Antibody Fv variants against a bacterial DUF4143 domain-containing protein

Target sequence: MSYYRTPAGVEIDFIIETAKRRPGSDPRVVAVEVKRAERWDRAWEKALLSLSASAGVKVERMIGVYCGTRAYRFGDVQVWPVADFVKALYGGDVF

Starting Fv: VH: QVQLVQSGAEVKKPGSSVKVSCKSSGGSNRFRYISWVRQAPGQGLDWMGGIYPYFDSPAYAQKFQGRVTISADIFSNTAYMELNSLTSEDTAVYFCARARSFIGQHAMAVWGQGTTVTVSS VL: QSALTQPPAVSGTPGQRVTISCSGSDSKIFGNYVNWYQQFPGTAPKLLIYSTNNRPSVVPDRFSGSKSGTSASLAISGLQSEDEAEYYCAARIFGSDEPVFGGGTQLTVL

Predicted starting complex, target first:
């Protein structure tokens, strides 16, 4: 699990590598952006989309987690209320 | 142990519709992808579409777009597939399948028993 | 081409090792991990291998999966008569929910 920041100062809270790296293969990751706000801001997806467009990595899923109550699916980005995401993690539904 | 139980076999006339149910027991489908896959006699597996119940976010194979509706009811733990404008070419066994995890490659870890739909005049 | 190609049939004798290939030329499909399903006549498919080389605990360890270049393989060692079935590979199209299934391979044991 690692922290990612672009040259423009955009940050991704978690990068979870889903497979061991192989020589000559890009790593496969799940990117997670966590926000304390109760309303999701679409601008926060920029870091996820920037990583997904990057050479050298395959982003399997892009996940936003926030303190609101509504779930969203914005194209390839899934946005989760933190309570539901934690429930899914404990239930073994995520990985 | 999660199990998927599908509604029973159906015999339909051309031009009609069929709605197949897929109920999960032993675990919730809320955070799992549910796929619908059909298999015509002697043929391979043909993905029709699927849904993330949590997002209420169905997706459809291009071949079935406009004819198929996939839905889920989180409270009854049941997914549905409705196929309209049936022809004899829709005679097949229809399976529902539950993904191993929501972020995986949609590996279909649990399958229903299948629902035979026969379309004949 | 976006389809996954499998041989339509393979055969072997009890105790031998057989392999079933799965190949594709489309990087949107083949660049992903490959899943394998086993299907006996009149029954639902069963997940045999997920994420190219992972085996569910209920699946015997004589089944294994691998991937090299543009080809994935299912290997069955110590072949048994009950392994006679249809085998499908599948991979998710990158960036979508849709899987692509191979055409299936009928395995005949002796």
């Amino acid at each position: 699990m690692s922290y990612y920041r672009t040259p423009a100062g955009v940050e991704i809270d978690f990068i979870i590598e889903t497979a061991k790296r192989r020589p000559g293969s890009d790593p496969r990751v799940v990117a997670v952006e966590v926000k304390r706000a109760e309303r999701w801001d679409r601008a926060w997806e920029k870091a996820l989309l920037s990583l997904s467009a990057s050479a050298g990595v395959k982003v399997e899923r892009m996940i936003g987690v926030y303190c609101g109550t509504r779930a969203y699916r914005f194209g390839d980005v899934q946005v989760w209320p933190v309570a539901d995401f934690v429930k899914a993690l404990y239930g073994g539904d995520v990985f | 142990q999660v199990q998927l139980v599908q509604s029973g076999a159906e015999v339909k006339k051309p031009g009609s519709s069929v709605k197949v149910s897929c109920k999960s027991s032993g675990g919730s489908n809320r955070f799992r992808y549910i796929s619908w896959v059909r298999q015509a006699p002697g043929q391979g597996l043909d993905w029709m579409g699927g849904i993330y119940p949590y997002f209420d976010s169905p997706a459809y194979a291009q071949k079935f777009q406009g004819r198929v509706t996939i839905s889920a009811d989180i409270f009854s733990n049941t997914a549905y597939m409705e196929l309209n404008s049936l022809t004899s070419e829709d005679t097949a066994v229809y399976f529902c399948a539950r993904a191993r995890s929501f972020i995986g490659q949609h590996a279909m870890a649990v399958w229903g028993q299948g629902t035979t739909v026969t379309v004949s005049s | 081409q976006s389809a996954l190609t499998q041989p339509p049939a393979v055969s072997g004798t009890p105790g031998q090792r057989v392999t079933i290939s799965c190949s594709g030329s489309d990087s949107k499909i083949f660049g992903n991990y490959v899943n394998w399903y086993q299907q006996f006549p009149g029954t639902a498919p069963k997940l045999l291998i997920y994420s190219t080389n992972n085996r569910p605990s209920v699946v015997p360890d004589r089944f294994s999966g691998s991937k090299s270049g543009t080809s994935a393989s299912l290997a069955i060692s110590g072949l048994q008569s009950e392994d006679e079935a249809e085998y499908y590979c599948a991979a998710r199209i990158f960036g979508s929910d849709e899987p692509v299934f191979g055409g299936g391979t009928q395995l005949t044991v002796l």

The site on this DUF4143 domain-containing protein spans strands around target Trp80, a helix bearing target Asp84, and the C-terminal tail. The heavy-chain loops cover these features, while the light chain reaches target Arg28 and Arg73. Numbering is sequential along each chain. Every structure here is predicted, and every binding outcome is inferred from those structures, with nothing measured.

The first variant is light-chain Tyr33→Phe in CDR-L1, and it scores level with the start. The tyrosine rests against target Arg28. Phenylalanine keeps that contact and adds target Lys58 and Glu60, so the hydroxyl seems dispensable. The start remains the working design, which is replaced only when a variant scores above it.

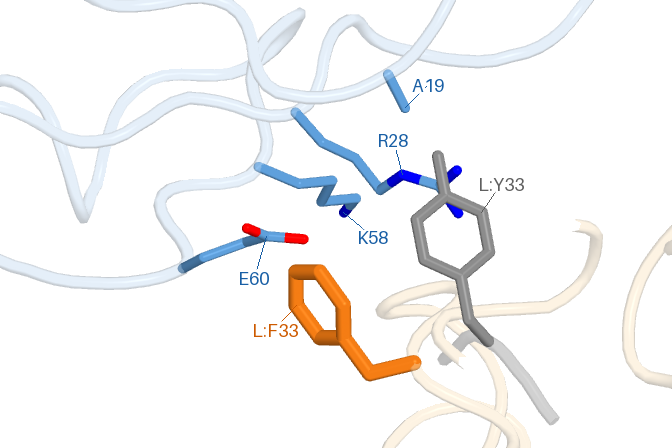
Light-chain Tyr33→Phe near target Arg28, Lys58 and Glu60, with the old side chain gray, the new one orange and target residues blue. In every panel, a dashed line is a polar contact in that particular model; the text goes by what most predictions agree on, which may be fewer bonds.

Heavy-chain Phe55→Thr and Phe102→Trp, with light-chain Tyr33→Pro, give a far poorer predicted binder. In the working design, heavy-chain Phe55 in CDR-H2 and Phe102 in CDR-H3 both lie against target Gln78 and Trp80. The variant cannot be placed reliably. Lost ring packing, crowding by tryptophan or a loop bent by proline could each contribute.

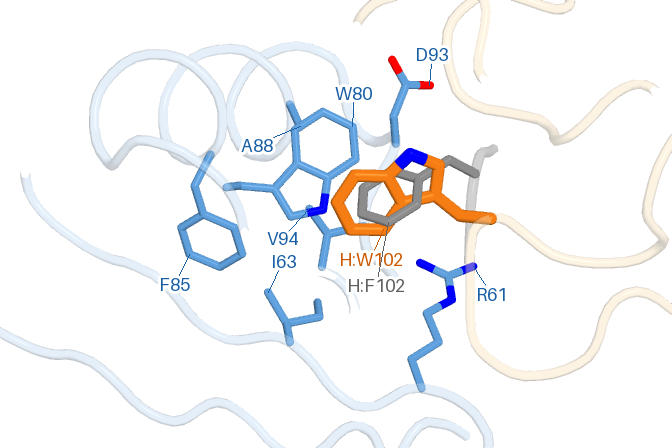
Heavy-chain Phe102→Trp among target Ile63, Trp80, Phe85 and Val94.

Heavy-chain Tyr54→Ser in CDR-H2 scores far below the working design. The tyrosine meets target Ala71 and Trp80 and hydrogen-bonds to target Asp84. With serine, no dependable complex emerges. It retains a hydroxyl but is probably too short to reach the carboxylate or cover the nonpolar surface.

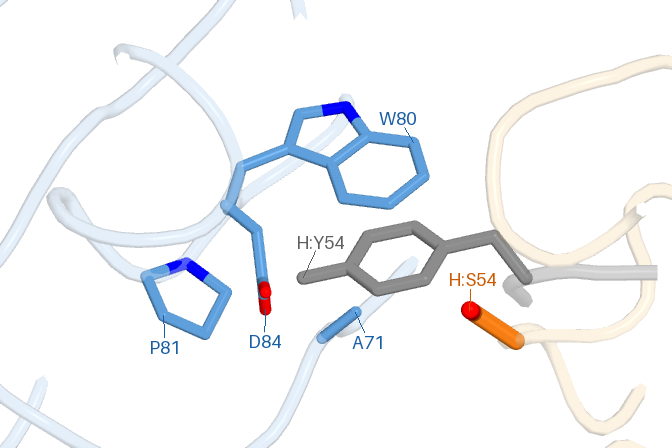
Heavy-chain Tyr54→Ser beside target Ala71, Trp80 and Asp84.

With heavy-chain Phe55→Ile, the Fv is expected to be a much weaker binder. Phenylalanine spreads across target Ala71, Tyr72, Arg73, Gln78 and Trp80, whereas the variant's placement is uncertain. Hydrophobicity alone appears insufficient, perhaps because a branched side chain cannot match the reach of a flat ring.

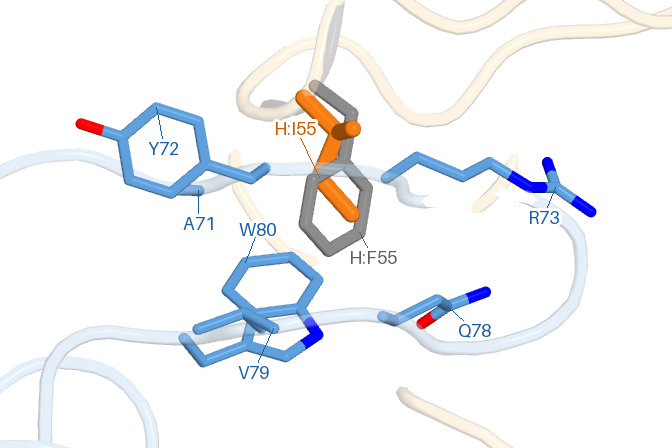
Heavy-chain Phe55→Ile with target Tyr72, Arg73, Gln78 and Trp80.

Heavy-chain Tyr52→Val, in the same loop, leaves predicted binding about the same. Tyrosine hydrogen-bonds to target Arg61 and leans on target Arg73, while valine makes no lasting contact. Those interactions seem to contribute little, and the swap is not carried forward.

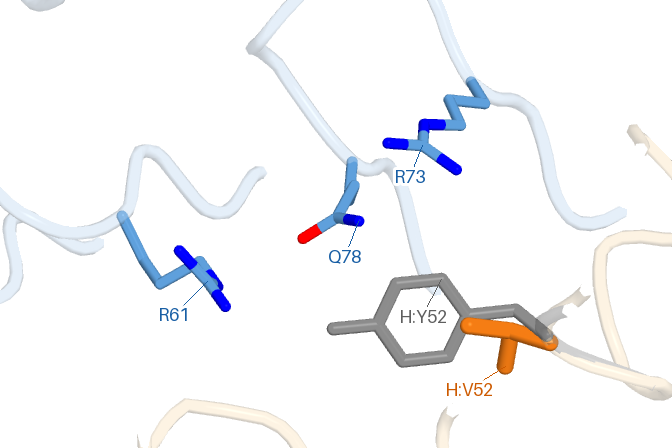
Heavy-chain Tyr52→Val near target Arg61, Arg73 and Gln78.

A variant combining heavy-chain Phe31→Tyr and Tyr54→Asn with light-chain Asn32→Ser scores far below the working design. Heavy-chain Phe31 in CDR-H1 normally nestles among target Trp80, Asp84, Lys87, Ala88 and Asp93, while light-chain Asn32 only grazes target Arg28. The new contacts are too uncertain to read. Losing the heavy-chain Tyr54 ring would fit the earlier serine result, though the other swaps may share the blame.

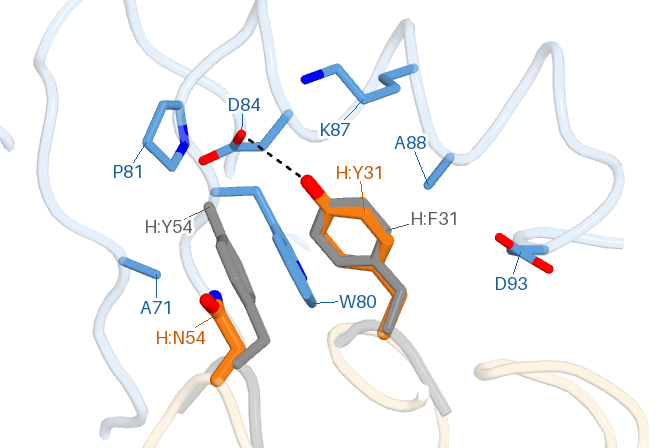
Heavy-chain Phe31→Tyr and Tyr54→Asn around target Trp80, Asp84 and Lys87.

Heavy-chain Arg32→Thr and Tyr52→Arg, plus light-chain Phe94→Leu, make a much poorer predicted binder, with no trustworthy bound arrangement. Threonine cannot reproduce the salt bridge from heavy-chain Arg32 to target Asp93, and the new arginine could be repelled by target Arg61 and Arg73. Light-chain Phe94 has only a glancing contact with target Val59 to lose. These effects cannot be separated here.

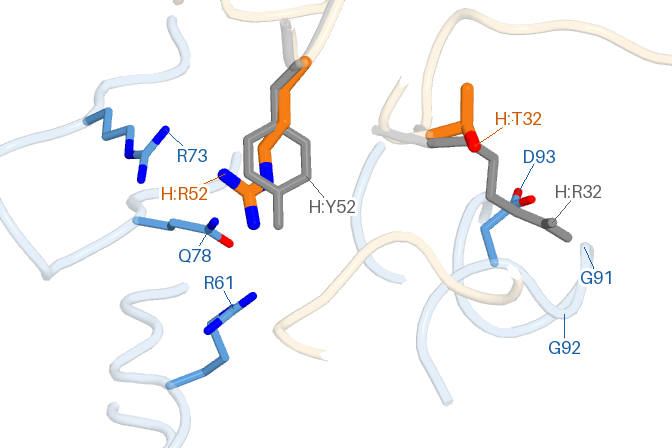
Heavy-chain Tyr52→Arg and Arg32→Thr, laid onto the earlier design's pose, near target Arg61, Arg73 and Asp93.

The variant with heavy-chain Phe31→Ser, heavy-chain Ile103→Tyr and light-chain Tyr33→Trp is expected to be a far weaker binder. Serine removes a ring from beside target Trp80, tyrosine adds bulk where isoleucine meets target Val30, Arg61, Val94 and Phe95, and tryptophan enlarges the ring by target Arg28. A cavity or crowding is plausible, but the modelled complex is too unreliable to tell.

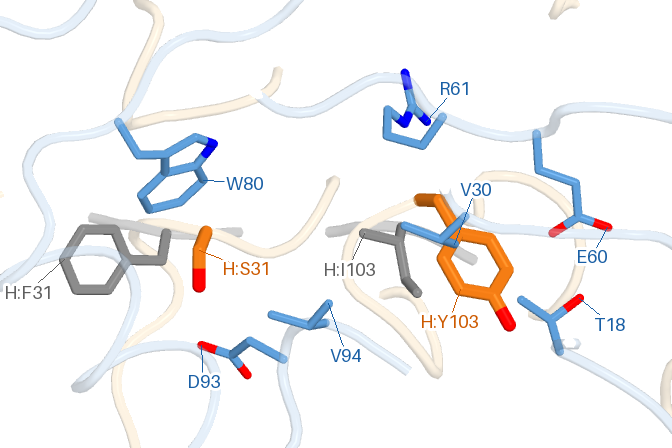
Heavy-chain Ile103→Tyr and Phe31→Ser with target Val30, Arg61, Trp80 and Val94.

Light-chain Phe94→Arg in CDR-L3 scores above the working design and replaces it. Phenylalanine brushes target Val59, and arginine has no consistent partner. Elsewhere, heavy-chain Ser101 gains a hydrogen bond to the backbone of target Val94, while heavy-chain Arg100 loses one to that of target Phe95. The contacts do not clearly explain the gain.

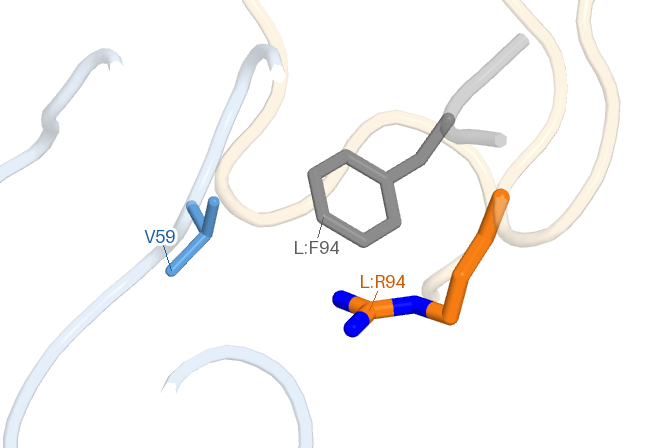
Light-chain Phe94→Arg beside target Val59.

Heavy-chain Arg32→His in CDR-H1 is a poorer predicted binder than this new working design. Arginine forms a salt bridge with target Asp93 and hydrogen-bonds to the backbone of target Gly92. Histidine offers only a hydrogen bond to target Asp93. Being shorter and mostly neutral, it probably complements the acid less well, and arginine stays.

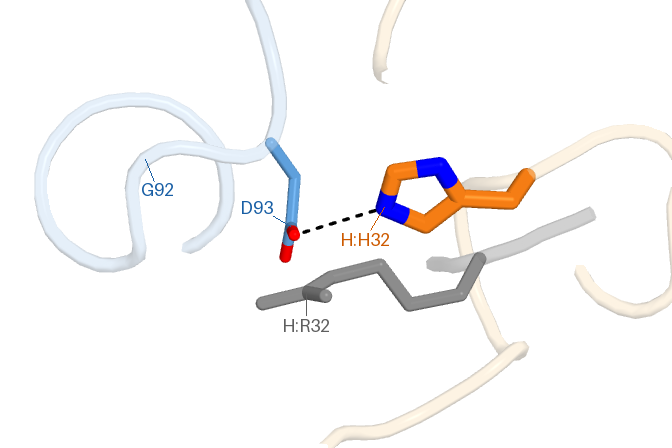
Heavy-chain Arg32→His next to target Gly92 and Asp93.

Light-chain Gly31→Ser in CDR-L1 scores about even with the working design. Glycine has no stable contact at this stage, and serine merely skims target Arg28 and Lys58. This edge of the interface seems to tolerate a small side chain without benefiting, so glycine remains.

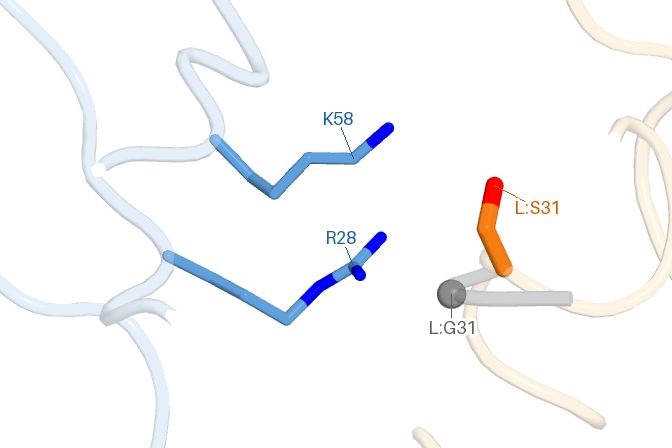
Light-chain Gly31→Ser near target Arg28 and Lys58.

For heavy-chain Gly104→His in CDR-H3, predicted binding is essentially unchanged. Histidine lightly touches target Glu60 and Phe95 where glycine has no regular partner, but a backbone hydrogen bond between heavy-chain Phe102 and target Val94 disappears. The changes may offset each other, and the swap is dropped.

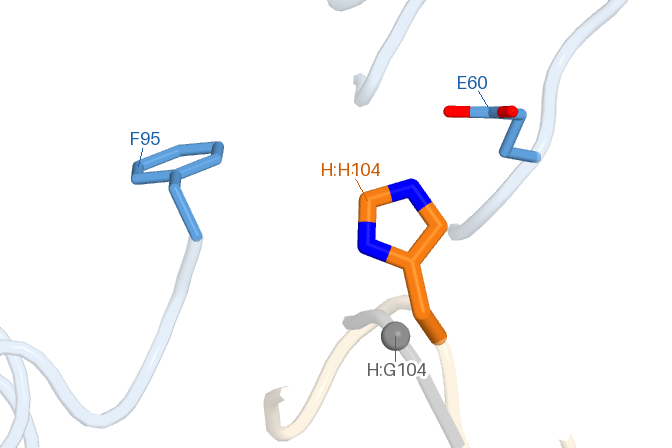
Heavy-chain Gly104→His beside target Glu60 and Phe95.

Heavy-chain Ile103→Ala scores on a par with the working design. Isoleucine sits against target Val30, Arg61, Val94 and Phe95 and makes backbone hydrogen bonds, whereas alanine just brushes target Thr18 and Glu60. Light-chain Asn53 gains a backbone hydrogen bond to target Arg22, but the contacts leave it unclear why so much packing is expendable. Isoleucine is retained.

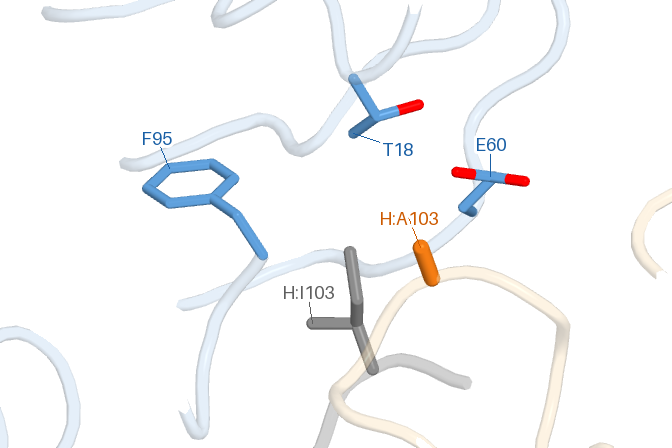
Heavy-chain Ile103→Ala, with the old binder laid onto the new pose, near target Thr18, Glu60 and Phe95.

Heavy-chain Tyr52→Phe, with light-chain Tyr33→Phe and Gly95→Asn, gives a better predicted binder and becomes the working design. Heavy-chain Phe52 trades faint contacts with target Arg61, Arg73 and Gln78 for packing against target Trp80. Light-chain Phe33 adds target Lys58 and Val59 to its neighbours. Light-chain Asn95, where glycine had no steady partner, meets target Gly75 and hydrogen-bonds with target Asp76. The light-chain Tyr33 swap was neutral alone in the starting design, which hints at the other swaps or the combination, but none can be credited individually.

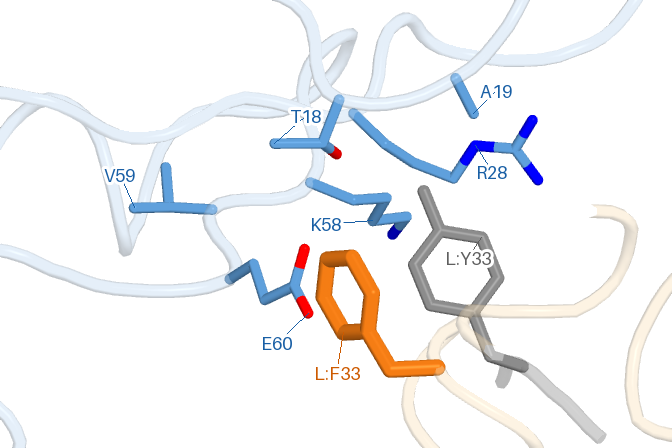
Light-chain Tyr33→Phe among target Arg28, Lys58, Val59 and Glu60.

With heavy-chain Phe102→Ile, the Fv is expected to be a stronger binder, and the swap is kept. Isoleucine gives up the ring's contacts with target Ile63, Gln78 and Phe85 but holds target Trp80, Asp93 and Val94, including the backbone hydrogen bond to that aspartate. Light-chain Arg92 gains a hydrogen bond to the backbone of target Glu60, while heavy-chain Arg32 loses its bond to target Gly92. A smaller hydrophobic side chain may let the loop seat more comfortably.

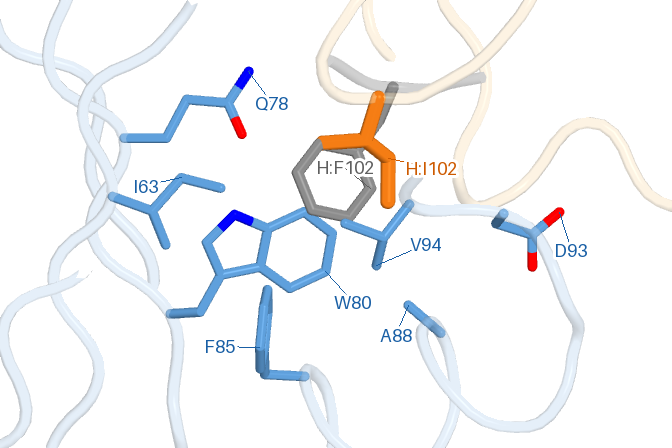
Heavy-chain Phe102→Ile among target Ile63, Trp80, Asp93 and Val94.

The best design overall carries heavy-chain Tyr52→Phe and Phe102→Ile with light-chain Tyr33→Phe, Phe94→Arg and Gly95→Asn. It scores far above the start, and its interface is predicted with confidence.

Final Fv: VH: QVQLVQSGAEVKKPGSSVKVSCKSSGGSNRFRYISWVRQAPGQGLDWMGGIFPYFDSPAYAQKFQGRVTISADIFSNTAYMELNSLTSEDTAVYFCARARSIIGQHAMAVWGQGTTVTVSS VL: QSALTQPPAVSGTPGQRVTISCSGSDSKIFGNFVNWYQQFPGTAPKLLIYSTNNRPSVVPDRFSGSKSGTSASLAISGLQSEDEAEYYCAARIRNSDEPVFGGGTQLTVL

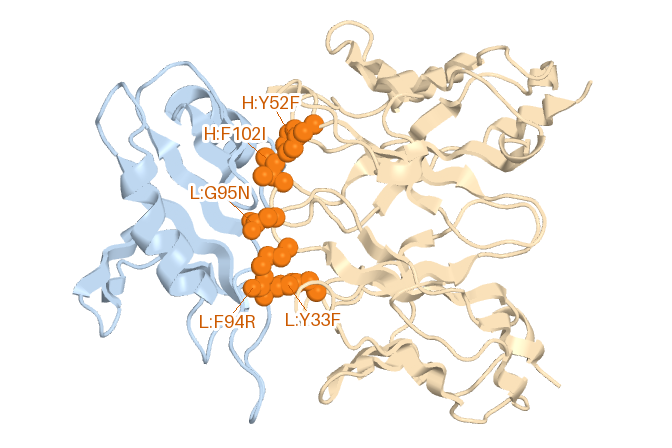
The whole final complex, with the target pale blue, the binder pale orange and side chains that differ from the start as orange spheres.

The predictions favor an aromatic cluster around target Trp80. Heavy-chain Tyr54, which also bonds to target Asp84, and heavy-chain Phe55 have the clearest support, while heavy-chain Phe31 looks important but is only changed in combinations. Beside that cluster, they favor heavy-chain Arg32 paired with target Asp93, and a compact hydrophobic residue such as isoleucine at heavy-chain position 102. Light-chain Arg94 helps for unclear reasons, and heavy-chain Phe52 with light-chain Phe33 and Asn95 helps as a set. Heavy-chain positions 52 and 103 tolerate smaller side chains, so visible contact alone does not show that a residue is needed. The changes to avoid, on these predictions, are removing the rings at heavy-chain positions 54 and 55 and giving up the positive charge facing target Asp93.